# A helical minibinder against a COQ10 START domain protein

The starting design was a 78-residue minibinder that laid three helices against the target, Coenzyme Q-binding protein COQ10 START domain-containing protein. All structures, and all gains, losses and neutral effects, were computational estimates rather than measurements.

Target sequence: MDWCRYRFRSVWDLTAPPDAVYAVLERVEEYPGWWRQVREVTSVDERTATTRLRSLVPYDLCVTARESRRDPAGLVLEAALSGDLEGWARWTLFGHRGGTRAVYEQAVEVRKPLMRRLAVPGRPVFRANHALMMSSGRRGLRRRLDEGSRTGRAVEERRFG

Starting binder sequence: EDFEEFLERFLEVFKDDLEEALRIVEYMIKQLKDMFKDYVEDGGDDEDDLEEYMEVGQILYLFKEEVKKELKKKKKKR

Folding the sequences together gives this model.
């Protein structure tokens, strides 16, 4: 049924250069360190991780992410999702005004039984959950990149010195 | 707005176990509080984001009070 299917797109404008942003986003196991709503990430292999995501609606979402695209030249990261969410998520990065425009796209079917029982009325709740998730991620990524930028700047200054 | 339809559906789904409905609403409020705390600790100060947290919080609080009222009604019927 289509009411359990969602399509999301978010655009984050970041001051860090695209290579720096890509380096953070490709390390899914480190997401809990900057994306607080990503509670746990456990690597299964080099291309697969299980994740536990905070959710407003009981309970945490347990999602397996399998890397389907890693394209550092094209600045694309994509994963196939299974478990409580089934579908895919993708980052696409662009150079933008000396920084990065990060486009997050996600197309999923929600497979949690409570959300299926809530049907159409439950859609605004899941949309709200997604919005809060993105708000947290955007702030966390900016903070993480500011810390990395300061560390990277210090190293570059020594090389020029 | 849309959350009012959610409330009605939620109460229908849990009509035979309003104590569980209350526990779920309390879970939702706790999750929102934790999300907000993390956002602020990370230096979050975007007005639209803060407004979203507050609006969701107000709705969930009213939602909790409505569930408590329905639970009280059911206890009086016994």
């Amino acid at each position: 049924m289509d009411w359990c299917r969602y399509r999301f797109r978010s655009v984050w404008d970041l001051t860090a250069p695209p290579d720096a942003v890509y380096a953070v986003l490709e390390r899914v196991e480190e997401y809990p360190g900057w994306w607080r709503q990503v509670r746990e990430v456990t690597s299964v292999d080099e291309r697969t991780a299980t994740t536990r995501l905070r959710s407003l609606v009981p309970y945490d979402l347990c999602v397996t992410a399998r890397e389907s695209r890693r394209d550092p030249a094209g600045l694309v990261l994509e994963a196939a999702l299974s478990g409580d969410l089934e579908g895919w998520a993708r980052w696409t990065l662009f150079g933008h005004r000396g920084g990065t425009r990060a486009v997050y796209e996600q197309a999923v079917e929600v497979r949690k039984p409570l959300m299926r029982r809530l049907a159409v009325p439950g859609r605004p709740v899941f949309r709200a959950n997604h919005a809060l998730m993105m708000s947290s991620g955007r702030r966390g990524l900016r903070r993480r990149l500011d810390e990395g930028s300061r560390t990277g700047r210090a190293v570059e200054e020594r090389r020029f010195g | 707005e849309d959350f009012e339809e959610f409330l009605e559906r939620f109460l229908e789904v849990f009509k035979d176990d309003l104590e569980e409905a209350l526990r779920i609403v309390e879970y939702m409020i706790k999750q929102l509080k934790d999300m907000f705390k993390d956002y602020v600790e990370d230096g979050g100060d975007d007005e639209d984001d803060l407004e979203e947290y507050m609006e969701v919080g107000q709705i969930l609080y009213l939602f909790k009070e409505e569930v408590k009222k329905e639970l009280k009604k059911k206890k009086k019927k016994r």

Helix 1 rested on a hydrophobic patch around target L118, P121 and V125. Helix 2 followed the target loop from R54 to Y59 and presented acidic residues to nearby arginines, while helix 3 covered target L132. Each round mutated the best design so far, called the parent sequence, and only improvements were carried forward. Residues belong to the binder unless assigned to the target.

## The target's loop and flanking arginines

In round 1, Q31K/D38E likely made the binder much looser than the parent sequence. Q31 had hydrogen-bonded to target R39, and D38 had paired with target R36 and R54. The variant could not be placed reliably. A lysine among arginines may have been repelled, although neither mutation was tested alone.

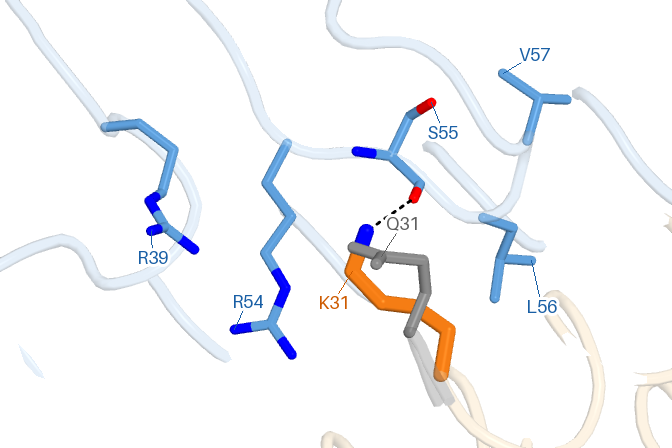
Q31K beside target R39, R54 and L56, with the old side chain gray, the new one orange and target residues blue. The close-ups each come from a single predicted structure, whose polar contacts are dashed; the discussion ignores those that don't recur across predictions.

Round 2 altered the binder by F10L/D34M/Y53N, and its predicted grip loosened greatly. F10 had lain against target L118 and Y53 against target L132, while D34 only grazed target R54. No dependable binding arrangement emerged, possibly because two aromatic contacts had been removed together.

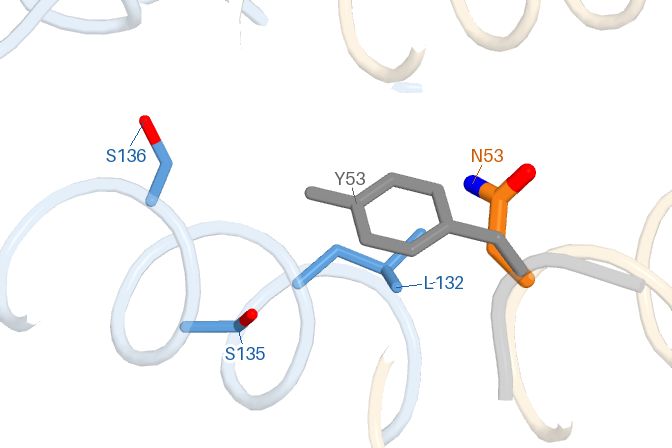
Y53N near target L132 and S135, with the variant laid onto the earlier design's pose.

In round 3, E1M/F6Y/Q31E rendered the binder more potent in predicted binding, and the variant became the parent sequence. M1 reached target W3 and V120, whereas E1 had no stable partner. The ring at position 6 moved from target L118 and V125 to target V120, P121 and P124. E31 still touched target L56 and replaced a hydrogen bond with salt bridges to target R39 and R54. Both nonpolar packing and charge pairing plausibly contributed.

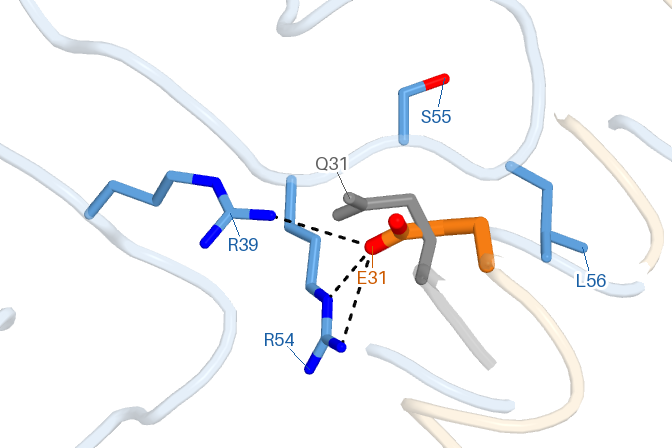
Q31E with target R39, R54 and L56.

In round 4, E20D/L32M likely made the binder far looser than its new parent. The shorter D20 lost the salt bridge to target R117, and M32 scarcely reached target L56, against which leucine had packed. E31 also parted from target R39, suggesting a wider disturbance of helix 2.

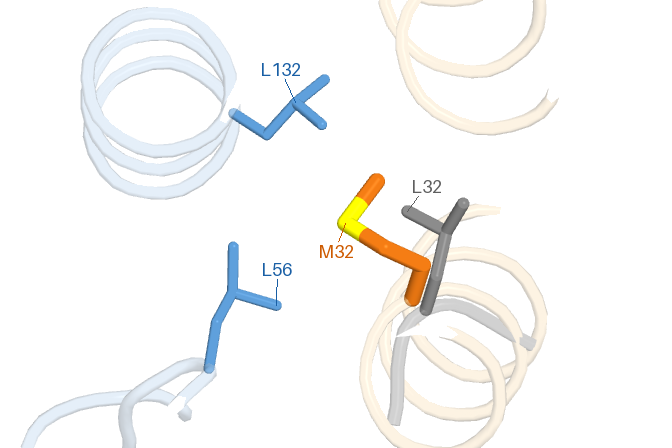
L32M with target L56 and L132.

Round 5 introduced E20D/D34P, and the modelled grip slackened sharply. D20 again failed to form the bridge to target R117, and P34 lost the marginal contact with target R54. Proline lacks the backbone hydrogen that a helix uses for bonding, so distortion might explain why E31 and M35 also lost contacts.

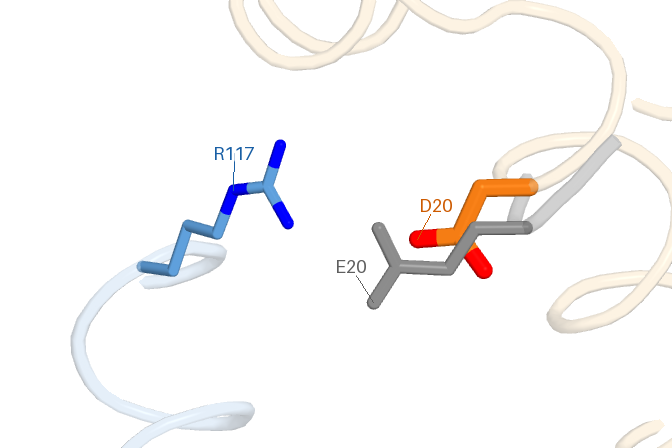
E20D with target R117.

## The flanks and centre of the interface

In round 6, F10Y/D42E rendered the binder less potent in computed binding. Y10 kept the contacts with target L118 and P121, and E42 added target R143 to the existing pairing with target R36. These local contacts did not explain the decline, although E31 lost its bridge to target R39.

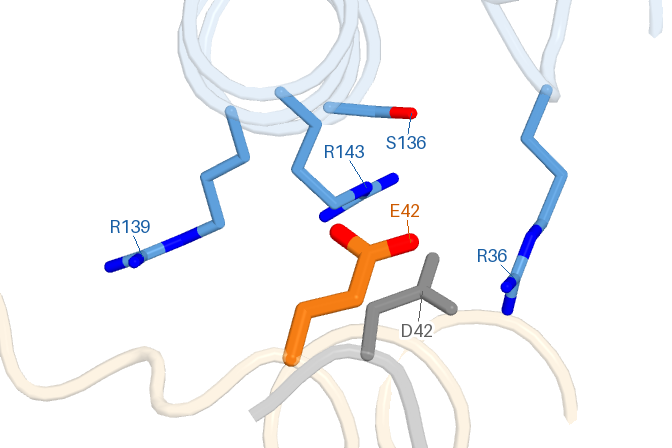
D42E with target R36, R139 and R143.

In round 7, V13K/L32M/V56W likely made for a much looser binder. V13 had touched target R117 and L118, L32 target L56, and V56 target A128. The variant had no trustworthy placement. A positive charge beside target R117 or a bulky ring against target A128 could each have interfered.

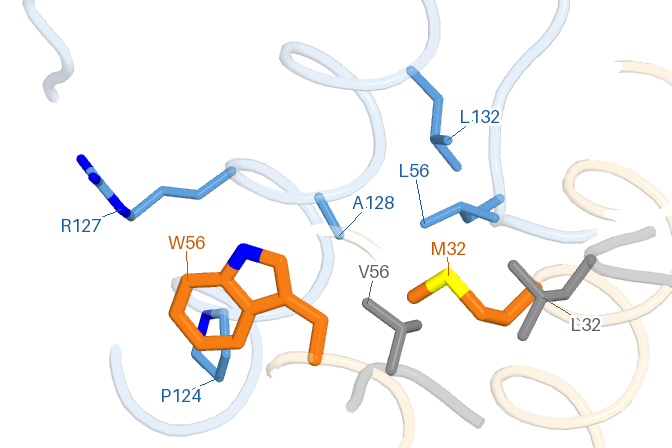
V56W and L32M with target L56, A128 and L132.

Round 8 altered the binder by M35L alone, greatly loosening its predicted hold. Methionine had packed against target R54 and L56; leucine met target Q37 and L56 instead, and E31 separated from target R39. New salt bridges elsewhere did not compensate, suggesting that this site suited a flexible, unbranched side chain.

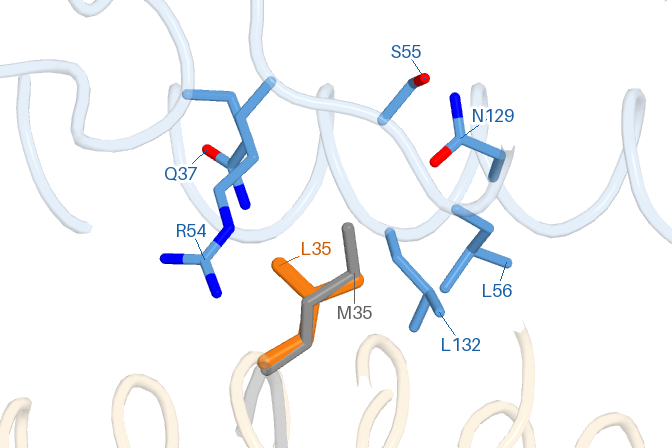
M35L with target Q37, R54 and L56.

In round 9, E31D left the binder far less potent in predicted binding. Aspartate retained the salt bridge to target R54 but lost that to target R39, along with the packing against target R54 and L56. Since the charge was unchanged, the extra methylene of glutamate appeared to supply useful reach and packing.

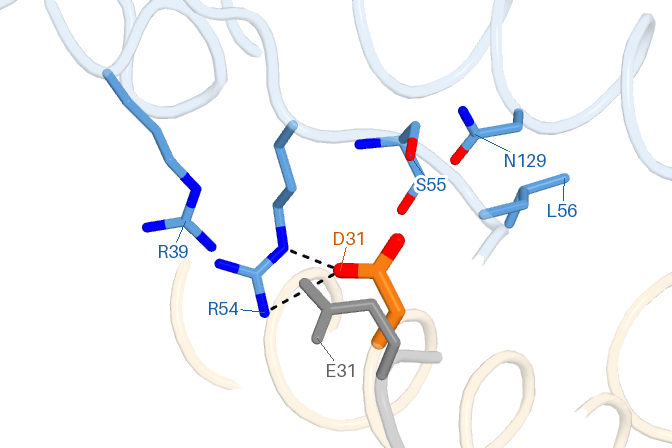
E31D with target R39, R54 and L56.

## The target's helical surface and adjoining loop

In round 10, E52T likely made the binder neither tighter nor looser, and the parent sequence stayed. Threonine kept the contacts with target A128 and L132 and gave up target A131, suggesting that the long acidic side chain was dispensable.

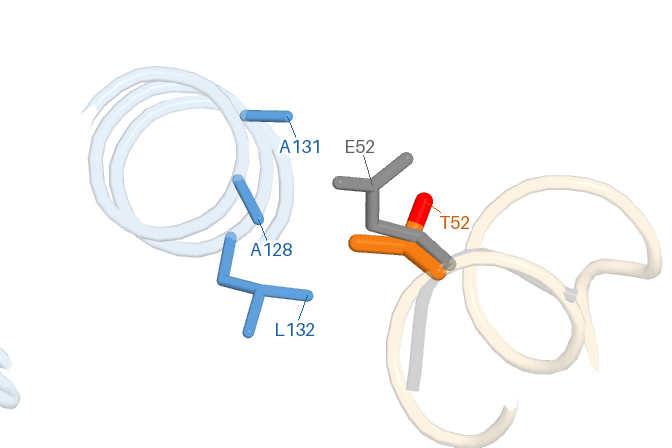
E52T with target A128, A131 and L132.

Round 11 changed the binder by R9A, which tightened its predicted grip and was carried forward. Arginine had lain against target V120 and P121, whereas alanine touched only the proline. No new contact explained the gain. Alanine may have stabilized helix 1 or avoided the cost of holding a charged group against a nonpolar patch.

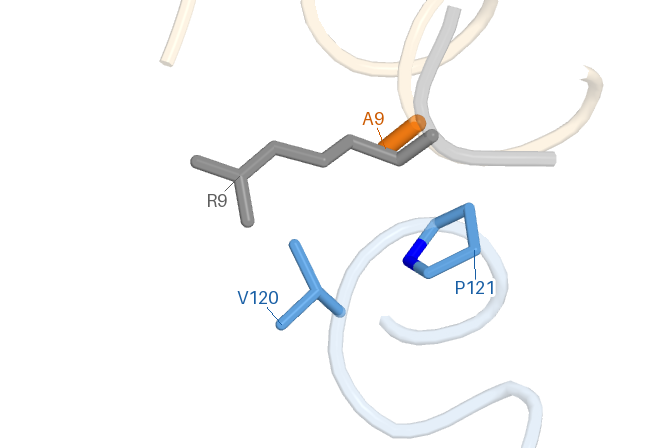
R9A with target V120 and P121.

In round 12, Y27R/M28L rendered the binder much less potent in modelled binding. R27 kept target P58 but lost the tyrosine's contact with target Y59. Position 28 turned from target V57 and P58 to target V125, and I24 lost packing as well. Together the mutations appeared to weaken the seating of helix 2 on the loop.

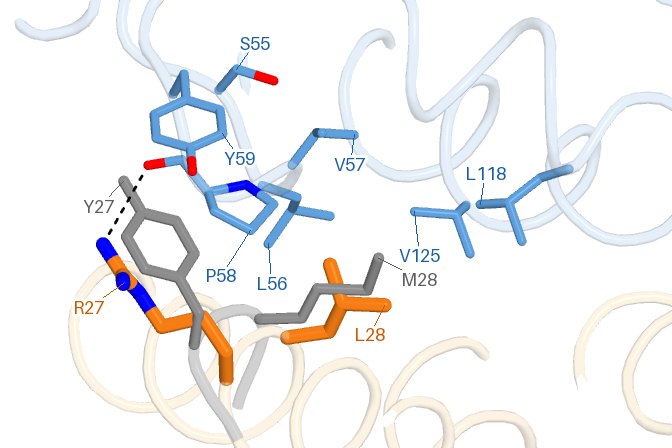
M28L and Y27R with target V57, P58, Y59 and V125.

In round 13, E52T/Y53F likely made the binder tighter, and both mutations entered the parent sequence. T52 again touched target A128 and L132, and F53 remained on target L132. Further along helix 3, V56 gained target V125 and I59 gained target P124. The earlier neutrality of E52T pointed to removal of the tyrosine hydroxyl beside a nonpolar residue, although the parent differed and a joint effect remained possible.

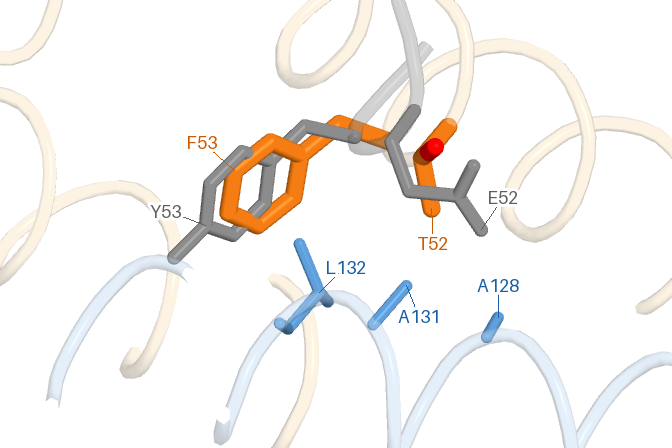
E52T and Y53F with target A128, A131 and L132.

Round 14 altered the binder by A9V, and its computed grip loosened. Both residues touched target V120 and P121 in this comparison, so direct contacts offered little explanation. Valine is bulkier and less suited to a helix, consistent with a preference for alanine over both valine and arginine.

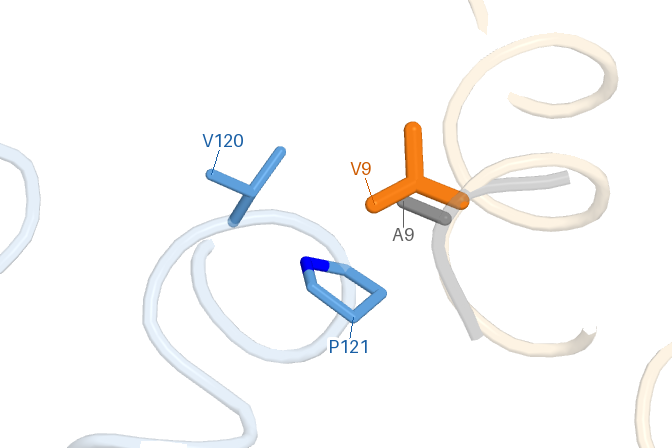
A9V with target V120 and P121.

## The arginine cluster and the helix 1 patch

In round 15, D38E/Y39D/V56L rendered the binder less potent in predicted binding. E38 kept the salt bridge to target R54 but lost that to target R36. D39 exchanged aromatic packing against target R139 for a salt bridge, and L56 lost target A128. The added charge pairing apparently did not offset the losses, though individual effects were unresolved.

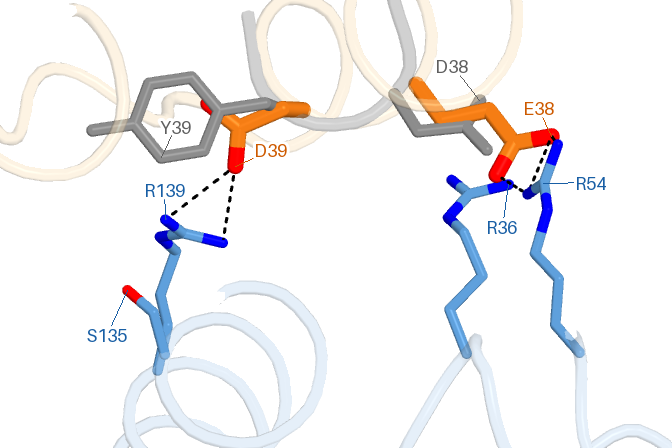
D38E and Y39D with target R36, R54 and R139.

In round 16, Y6L/F10L/E31I likely made the binder looser than the parent sequence. The leucines touched only target P121, whereas the rings had also covered target L118, V120 and P124. I31 packed against target R54 and L56 but could form no salt bridges. The decline was milder than with E31D, albeit from another parent, hinting that packing at position 31 mattered alongside charge.

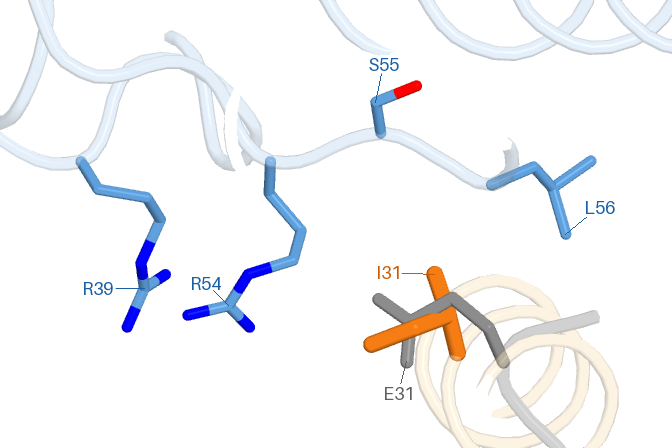
E31I with target R39, R54 and L56.

## The interface as a whole

The best design came from round 13. It carried E1M/F6Y/R9A/Q31E/E52T/Y53F and was predicted to bind far better than the starting design, with a confidently modelled interface.

Final binder sequence: MDFEEYLEAFLEVFKDDLEEALRIVEYMIKELKDMFKDYVEDGGDDEDDLETFMEVGQILYLFKEEVKKELKKKKKKR

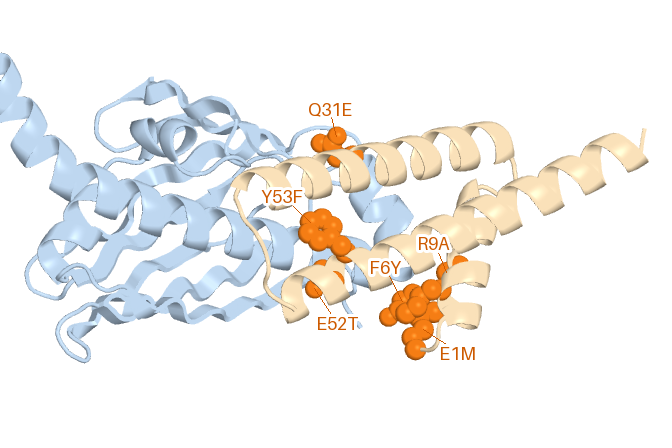
The final complex, with the target pale blue, the binder pale orange and side chains that differ from the start as orange spheres.

The predictions favored a hydrophobic centre bordered by acids of suitable length. On helix 2, this meant Y27, M28, L32 and especially the unbranched M35 against the target's R54 to Y59 loop. Glutamate at position 31 reached target R39 and R54, E20 paired with target R117, and D38 and D42 paired with target R36. On helix 1, the favored designs had aromatic rings at positions 6 and 10 and a small alanine at position 9, all around target P121. On helix 3, they placed phenylalanine at position 53 against target L132 and a compact valine at position 56.

The predictions disfavored shortening E31 and placing leucine at position 35 or valine at position 9. Combined mutations argued, less certainly, against shortening E20, lysine near the target's arginines, proline within helix 2, bulk at position 56 and removal of interface rings. An extra salt bridge was no assurance of better predicted binding when established contacts were lost.